A tyrosine sits in the middle of this site, on a helix it shares with lysines and a valine, so a binder meets both greasy surface and positive charge. The target is the Holliday junction resolvase RuvC from endosymbiont GvMRE of Glomus versiforme, and the starting design is an 84-residue helical minibinder.

Target sequence: MPNKFLSIDPSGSGTTGCVFYDEKKKVYQFFNFTNKNWQEHFSFLSQLCQEKKINVLIYENTNFIYGRQFAGSVSLLKLIGGIECLKYACPAIKKVDNILVKQVKDFYKKAVQGTLTIPELERKIGRKGGWFFQGQKINVHELDALLGLNLYLSPPKEKKSKKITL

Starting binder: DNMTPEERELRKLMFEQMRDILLDYLYMVQRTDNPQLIAQEDQIFYLIAVINRHLAEGFTSAQFEQTRADWRAAVARIERIQAQ

Predicted starting complex, target first:
Amino acid sequence: MPNKFLSIDPSGSGTTGCVFYDEKKKVYQFFNFTNKNWQEHFSFLSQLCQEKKINVLIYENTNFIYGRQFAGSVSLLKLIGGIECLKYACPAIKKVDNILVKQVKDFYKKAVQGTLTIPELERKIGRKGGWFFQGQKINVHELDALLGLNLYLSPPKEKKSKKITL
Amino acid sequence: DNMTPEERELRKLMFEQMRDILLDYLYMVQRTDNPQLIAQEDQIFYLIAVINRHLAEGFTSAQFEQTRADWRAAVARIERIQAQ
Repeated sequence: MPNKFLSIDPSGSGTTGCVFYDEKKKVYQFFNFTNKNWQEHFSFLSQLCQEKKINVLIYENTNFIYGRQFAGSVSLLKLIGGIECLKYACPAIKKVDNILVKQVKDFYKKAVQGTLTIPELERKIGRKGGWFFQGQKINVHELDALLGLNLYLSPPKEKKSKKITL
Repeated sequence: DNMTPEERELRKLMFEQMRDILLDYLYMVQRTDNPQLIAQEDQIFYLIAVINRHLAEGFTSAQFEQTRADWRAAVARIERIQAQ
């Protein structure tokens, strides 16, 4: 069954990045939302899930290390709790899953080095440079959401033939 | 250049670690709103490119020491900015 995916790079007090993927139509849409209040991020995500009739919700999850960034982490934790509960508010959502920030960061490093090719994603150098998907410039928060989506949909970086015997 | 095969392999590993640290900083500076950190992006990319060339094409002891010095200066600068 083809699904409608929303991949989220959540932020409790900064910029949340998202990519919507319609698996049937092979269409991508990018979104970002900036607000200091995590409840506004939740409201935005809830509305987006409803409007796009999302079936599978994916978010970038973090491992906390206690320290000076703990207060920012509280807002993010609250938002993640809300994201986990969206399946009870949005009837089309069948599954909520996550990808770790470490996995996204590792993907980013490989993308920068060209040792991981994500179709239709390119980095352009110079004053008009940045990250582009299908010719559209995307910011790093939308990029992180796209990386999370690709991790979820295509976990092996090598062709499955090397692991068929598993 | 009198670099032994063992020294060359160690220095390749050091280059790989140095590059990984630069990639960590690149990830961070692309996601910050601190203009002093944003300004470091070009130097980070330059050093990654230099290291990649050395790993692909080989390097002399002098090239290794120069690249390590440039790397140390860049990292120290970033850490000073973060400490403010």

All structures and binding outcomes here are computed, not measured. Each step makes one substitution in the template, meaning the best design so far.

We begin on the binder's first helix, where Asp24 rests against the target's Lys105 and forms salt bridges with it and Lys109. Is Asp24 to Glu predicted to outperform the template?

Result: No, it is on par, and Asp24 stays. Glutamate keeps the salt bridges and also leans on Lys109, while the binder's Gln30 gains a hydrogen bond to the target's Trp131. The flexible lysines probably accommodate either length of acid.

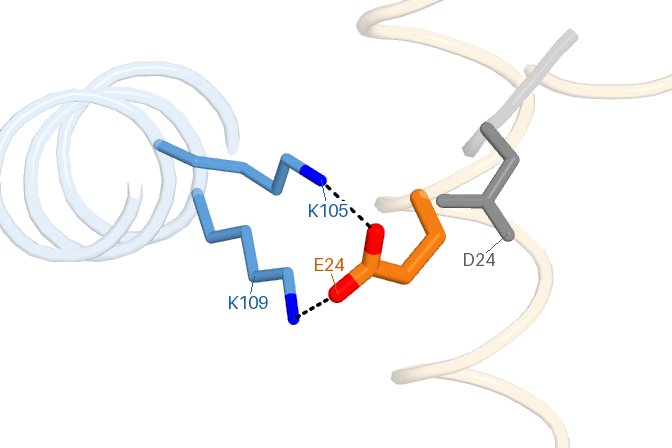
Asp24 to Glu beside the target's Lys105 and Lys109, with the old side chain gray, the new one orange and target residues blue. In every panel, a dashed line is a polar contact in that particular model; the text follows the consensus of the predictions, so the two can differ.

A turn along the helix, the binder's Tyr27 lies against the target's Lys105 and Tyr108. Does Tyr27 to Trp hold the target more firmly in the model?

Result: About as firmly, so Tyr27 remains. Tryptophan keeps those contacts and reaches the target's Val104. Either aromatic ring seems to cover this surface adequately.

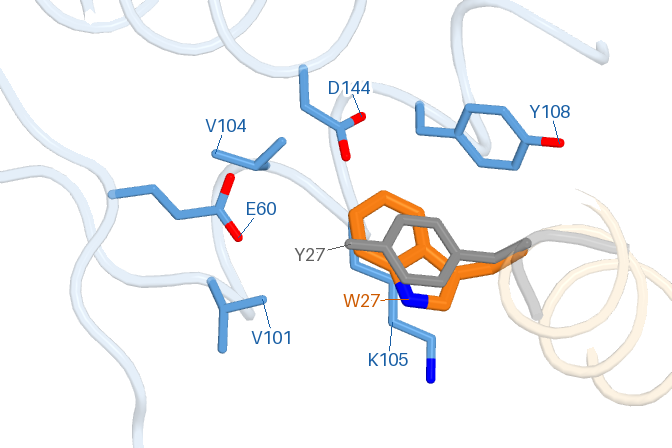
Tyr27 to Trp, with the target's Glu60, Val101, Val104, Lys105, Tyr108 and Asp144.

Leu23, also on the first helix, nestles among the target's Lys109, Val112 and Gln113. Does Leu23 to His help or harm predicted binding?

Result: It harms it greatly, and is dropped. The binder can no longer be placed on the target with confidence, leaving no contacts to read. A flat, polar ring is presumably a poor match for the valine and its neighbours' carbon chains.

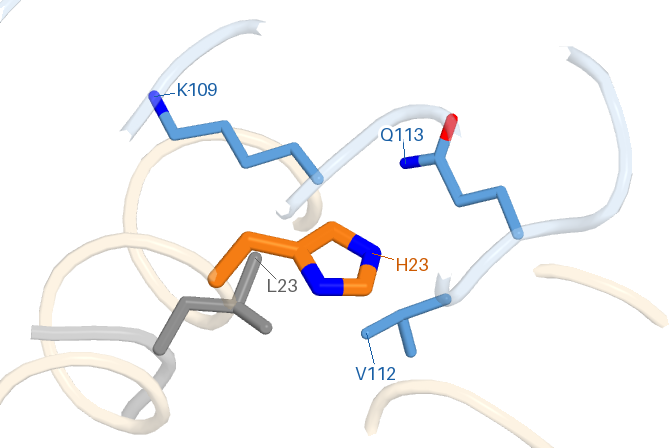
Leu23 to His, with the target's Lys109, Val112 and Gln113.

One turn earlier, the binder's Arg19 leans on the target's Gln113. Would it be fair to expect Arg19 to Thr to beat the template?

Result: Yes, it is predicted to bind better, and Thr19 joins the template. Threonine only grazes Gln113, while the binder's Gln30 now meets the target's Val140. Shedding a long, positive side chain near a lysine-rich surface may help, though the contacts leave the cause open.

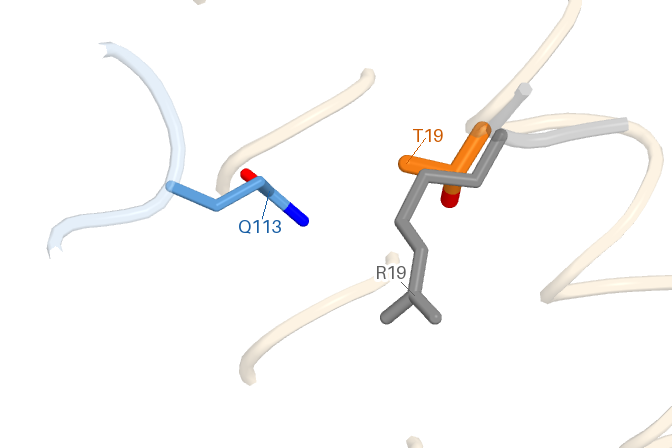
Arg19 to Thr, with the target's Gln113.

Next door, the binder's Asp20 makes a salt bridge with the target's Lys109. Is the modelled grip any firmer with Asp20 to Tyr?

Result: No, it is far weaker, so Asp20 is kept. Tyrosine lies against Lys109 and hydrogen-bonds to the target's Asp106, but it cannot balance the lysine's charge. The lost salt bridge is the likely cost.

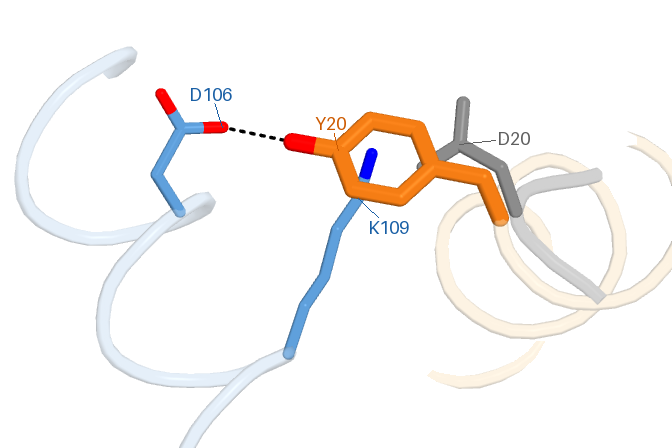
Asp20 to Tyr, with the target's Asp106 and Lys109.

Back at the binder's position 19, threonine just brushes the target's Gln113. What does Thr19 to Ser do to predicted binding?

Result: It weakens it, and Thr19 stays. Serine hydrogen-bonds to Gln113, and the binder's Met14 and Gln17 pick up contacts with the target's C-terminal tail. These additions do not explain the decline, but they show that more contacts need not mean a better design.

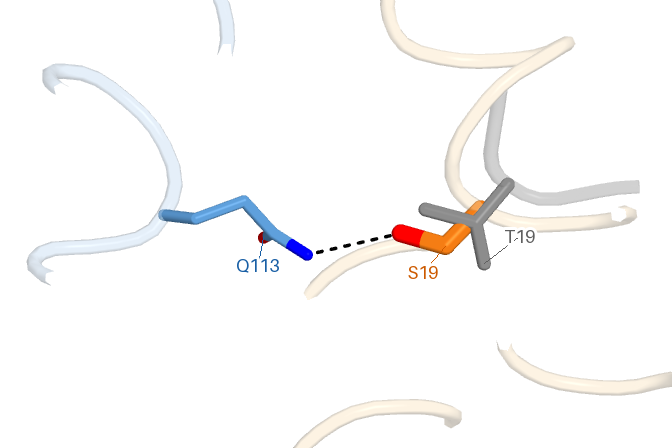
Thr19 to Ser, with the target's Gln113.

The binder's Leu26, on the first helix, sits against the target's Tyr108 and Val112. Does Leu26 to Met outperform the template in the prediction?

Result: No, it falls far short and is discarded. Methionine touches Tyr108 but loses Val112, and the binder's Gln30 leaves the target's Val140, although contacts with the target's tail appear again. Being hydrophobic is apparently not enough: leucine's branched shape may matter too.

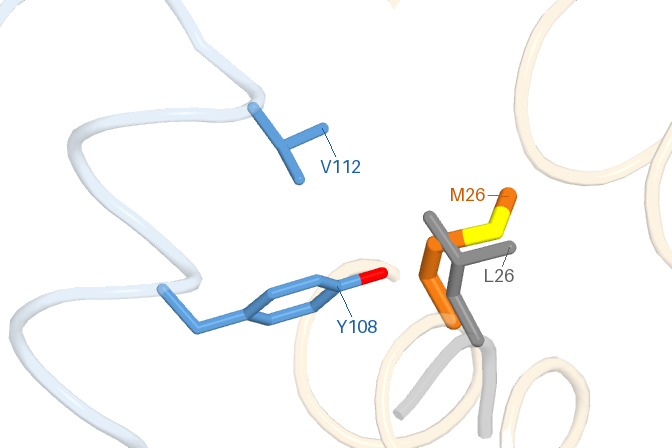
Leu26 to Met, with the target's Tyr108 and Val112.

With leucine still spanning the target's Tyr108 and Val112, is Leu26 to Gln expected to bind more firmly?

Result: No, less firmly, and the template stands. Glutamine hydrogen-bonds to Tyr108 but gives up Val112, and the binder shifts. Its Tyr27 reaches the target's Asp144, its Phe45 trades Arg123 for Ile125, and its Gln30 and Arg31 lose some packing. A polar tip seems a poor replacement for leucine's nonpolar fit.

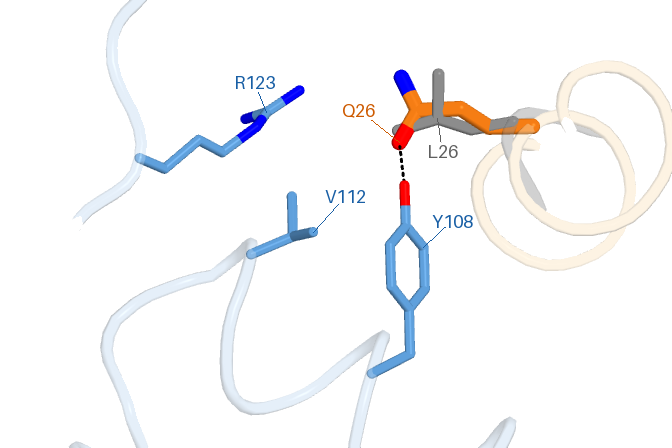
Leu26 to Gln, with the target's Tyr108, Val112 and Arg123.

Return to the binder's Leu23, tucked against the target's Lys109, Val112 and Gln113. Is Leu23 to Gln a help or a hindrance in the model?

Result: A severe hindrance, so Leu23 stays. As with histidine, no reliable bound arrangement emerges. Glutamine is flexible and close to leucine in size, which suggests that polarity is much of the problem.

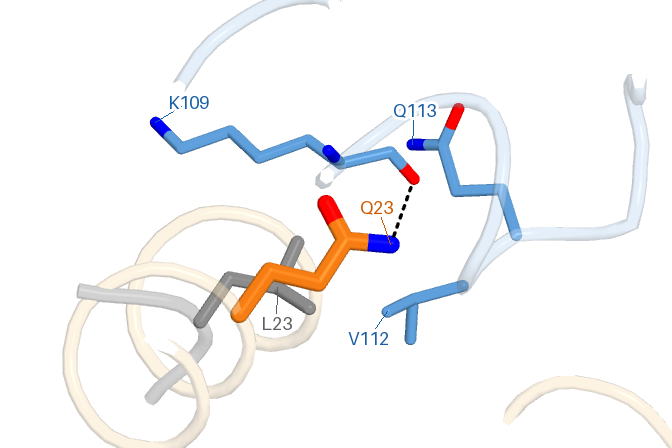
Leu23 to Gln, with the target's Lys109, Val112 and Gln113.

On the binder's second helix, Phe45 rests on Arg123, in a strand of the target. Is it correct to predict that Phe45 to Asn beats the template?

Result: Correct, and Asn45 is carried forward. Asparagine hydrogen-bonds to Arg123, while the binder's Gln30 settles against the target's Tyr108 and bonds to Trp131. Arginine is a good hydrogen-bond donor, so a small acceptor may suit it better than a bulky ring.

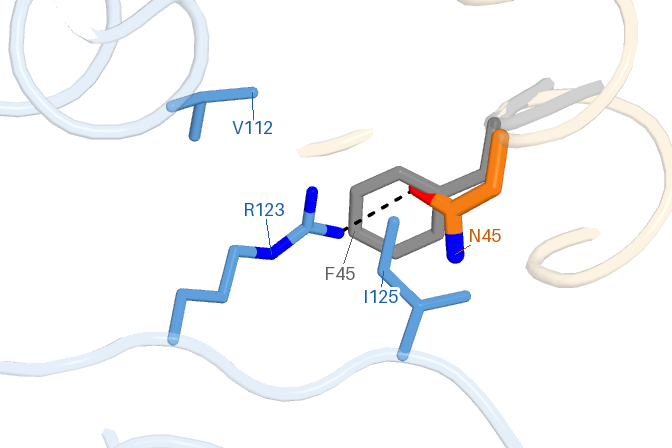
Phe45 to Asn, with the target's Val112, Arg123 and Ile125.

The template's Asn45 now hydrogen-bonds to the target's Arg123. Does Asn45 to Tyr tighten the computed hold?

Result: No, it loosens it, and Asn45 remains. Tyrosine lies on Arg123 as phenylalanine did, without the hydrogen bond, and the link from the binder's Gln30 to the target's Trp131 disappears. Both rings trail asparagine, supporting a preference for something small and polar.

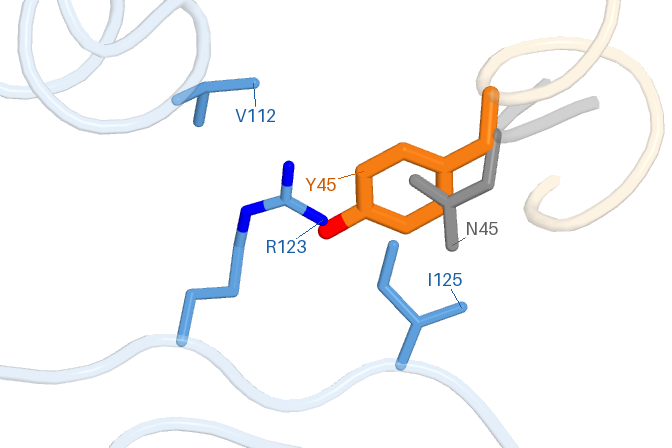
Asn45 to Tyr, with the target's Val112, Arg123 and Ile125.

Late in the first helix, the binder's Arg31 lies against the target's Tyr108 and Val140 and forms a salt bridge with Asp144. Does Arg31 to Tyr help predicted binding or harm it?

Result: It harms it, so Arg31 is retained. Tyrosine touches Val140 and His141 and hydrogen-bonds to Asp144 and the Val140 backbone, and the binder's Tyr27 also bonds to Asp144. But the salt bridge is gone, position 31 leaves Tyr108, and the binder's Gln30 loses Tyr108 and Trp131. Neutral hydrogen bonds apparently cannot make up for that.

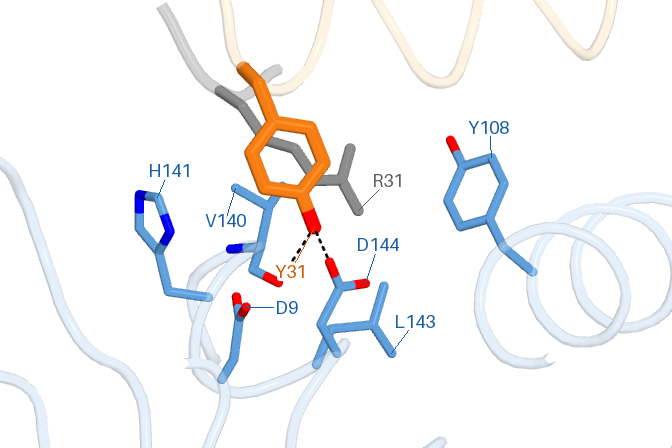
Arg31 to Tyr, with the target's Asp9, Tyr108, Val140, His141, Leu143 and Asp144.

Consider again the binder's Leu23 and its target neighbours Lys109, Val112 and Gln113. Should we expect Leu23 to Asn to outperform the template?

Result: No, it is predicted to do far worse, and is set aside. Asparagine reaches only Lys109. The binder's Gln30 and Arg31 lose packing on the target's Tyr108, and Gln30 loses Trp131, though the binder's Arg72 finds the backbone of the target's Leu166. Asparagine resembles leucine in outline, so nonpolar character again looks decisive.

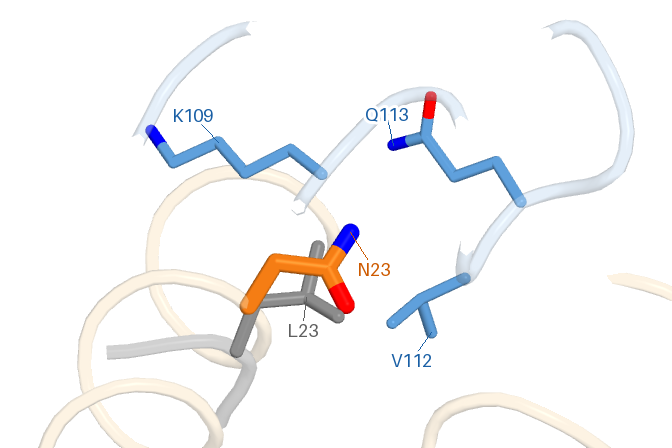
Leu23 to Asn, with the target's Lys109, Val112 and Gln113.

The binder's Leu26 still covers the target's Tyr108 and Val112. Does Leu26 to Tyr leave the target more firmly bound in the model?

Result: No, less firmly, and leucine stays. Tyrosine keeps those contacts and hydrogen-bonds to the target's Arg123, and the bond from Arg72 to the target's tail reappears. Yet the binder's Gln30 loses Tyr108 and Trp131, perhaps because the larger ring crowds it. Leucine seems to reach Val112 without disturbing its neighbours.

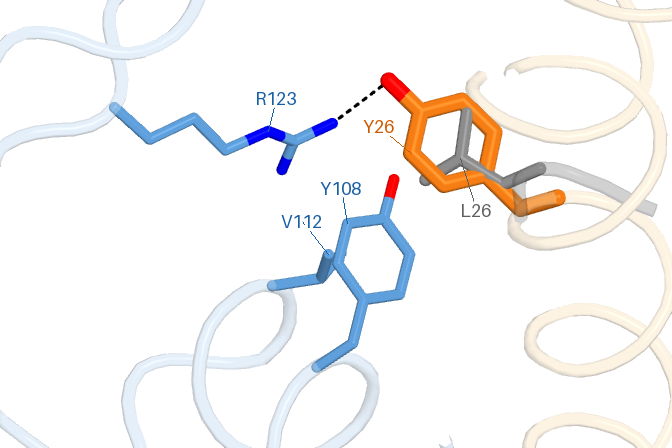
Leu26 to Tyr, with the target's Tyr108, Val112 and Arg123.

Earlier in the first helix, the binder's Leu13 has no consistent contact with the target. Is Leu13 to Ala good or bad for predicted binding?

Result: Neither, really, and the template is unchanged. Alanine makes no lasting contact either, as befits a position outside the interface.

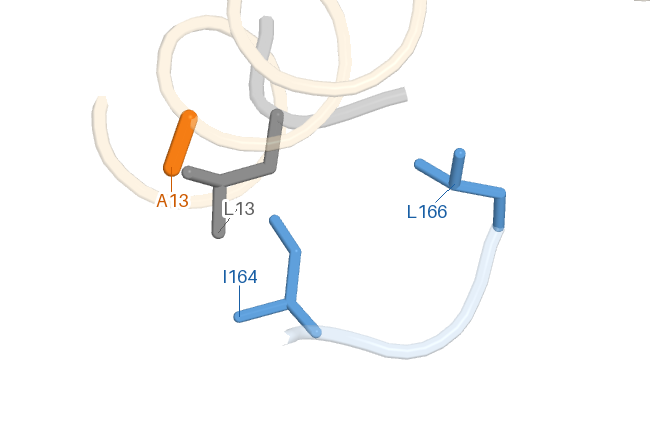
Leu13 to Ala, with the target's Ile164 and Leu166.

The best design overall carries Arg19 to Thr and Phe45 to Asn. It is predicted to bind far better than the start, with a confidently modelled interface.

Final binder: DNMTPEERELRKLMFEQMTDILLDYLYMVQRTDNPQLIAQEDQINYLIAVINRHLAEGFTSAQFEQTRADWRAAVARIERIQAQ

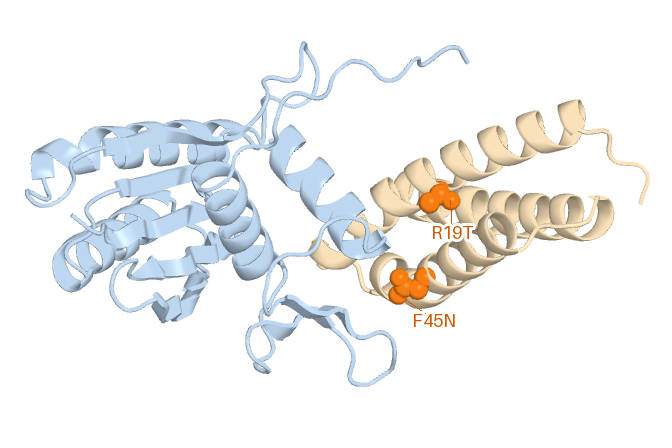
The final complex, with the target pale blue, the binder pale orange and the side chains that differ from the start as orange spheres.

So what does this target want? The predictions favor a compact hydrophobic core, with the binder's Leu23 and Leu26 over the target's Val112, and tyrosine or tryptophan at binder position 27 against Lys105 and Tyr108. Around it they favor matched charges: Asp20 and either acid at 24 facing the target's lysines, and Arg31 facing its Asp144. Asparagine is preferred at 45, opposite the target's Arg123, and threonine at 19, for less certain reasons. The binder's Gln30 bonds to Tyr108 and Trp131, and its Asn52 to Gln113, though neither position was varied.

The same predictions argue against polar residues at binder position 23, longer or bulkier replacements for Leu26, aromatic rings at 45, and giving up a salt bridge for a neutral hydrogen bond.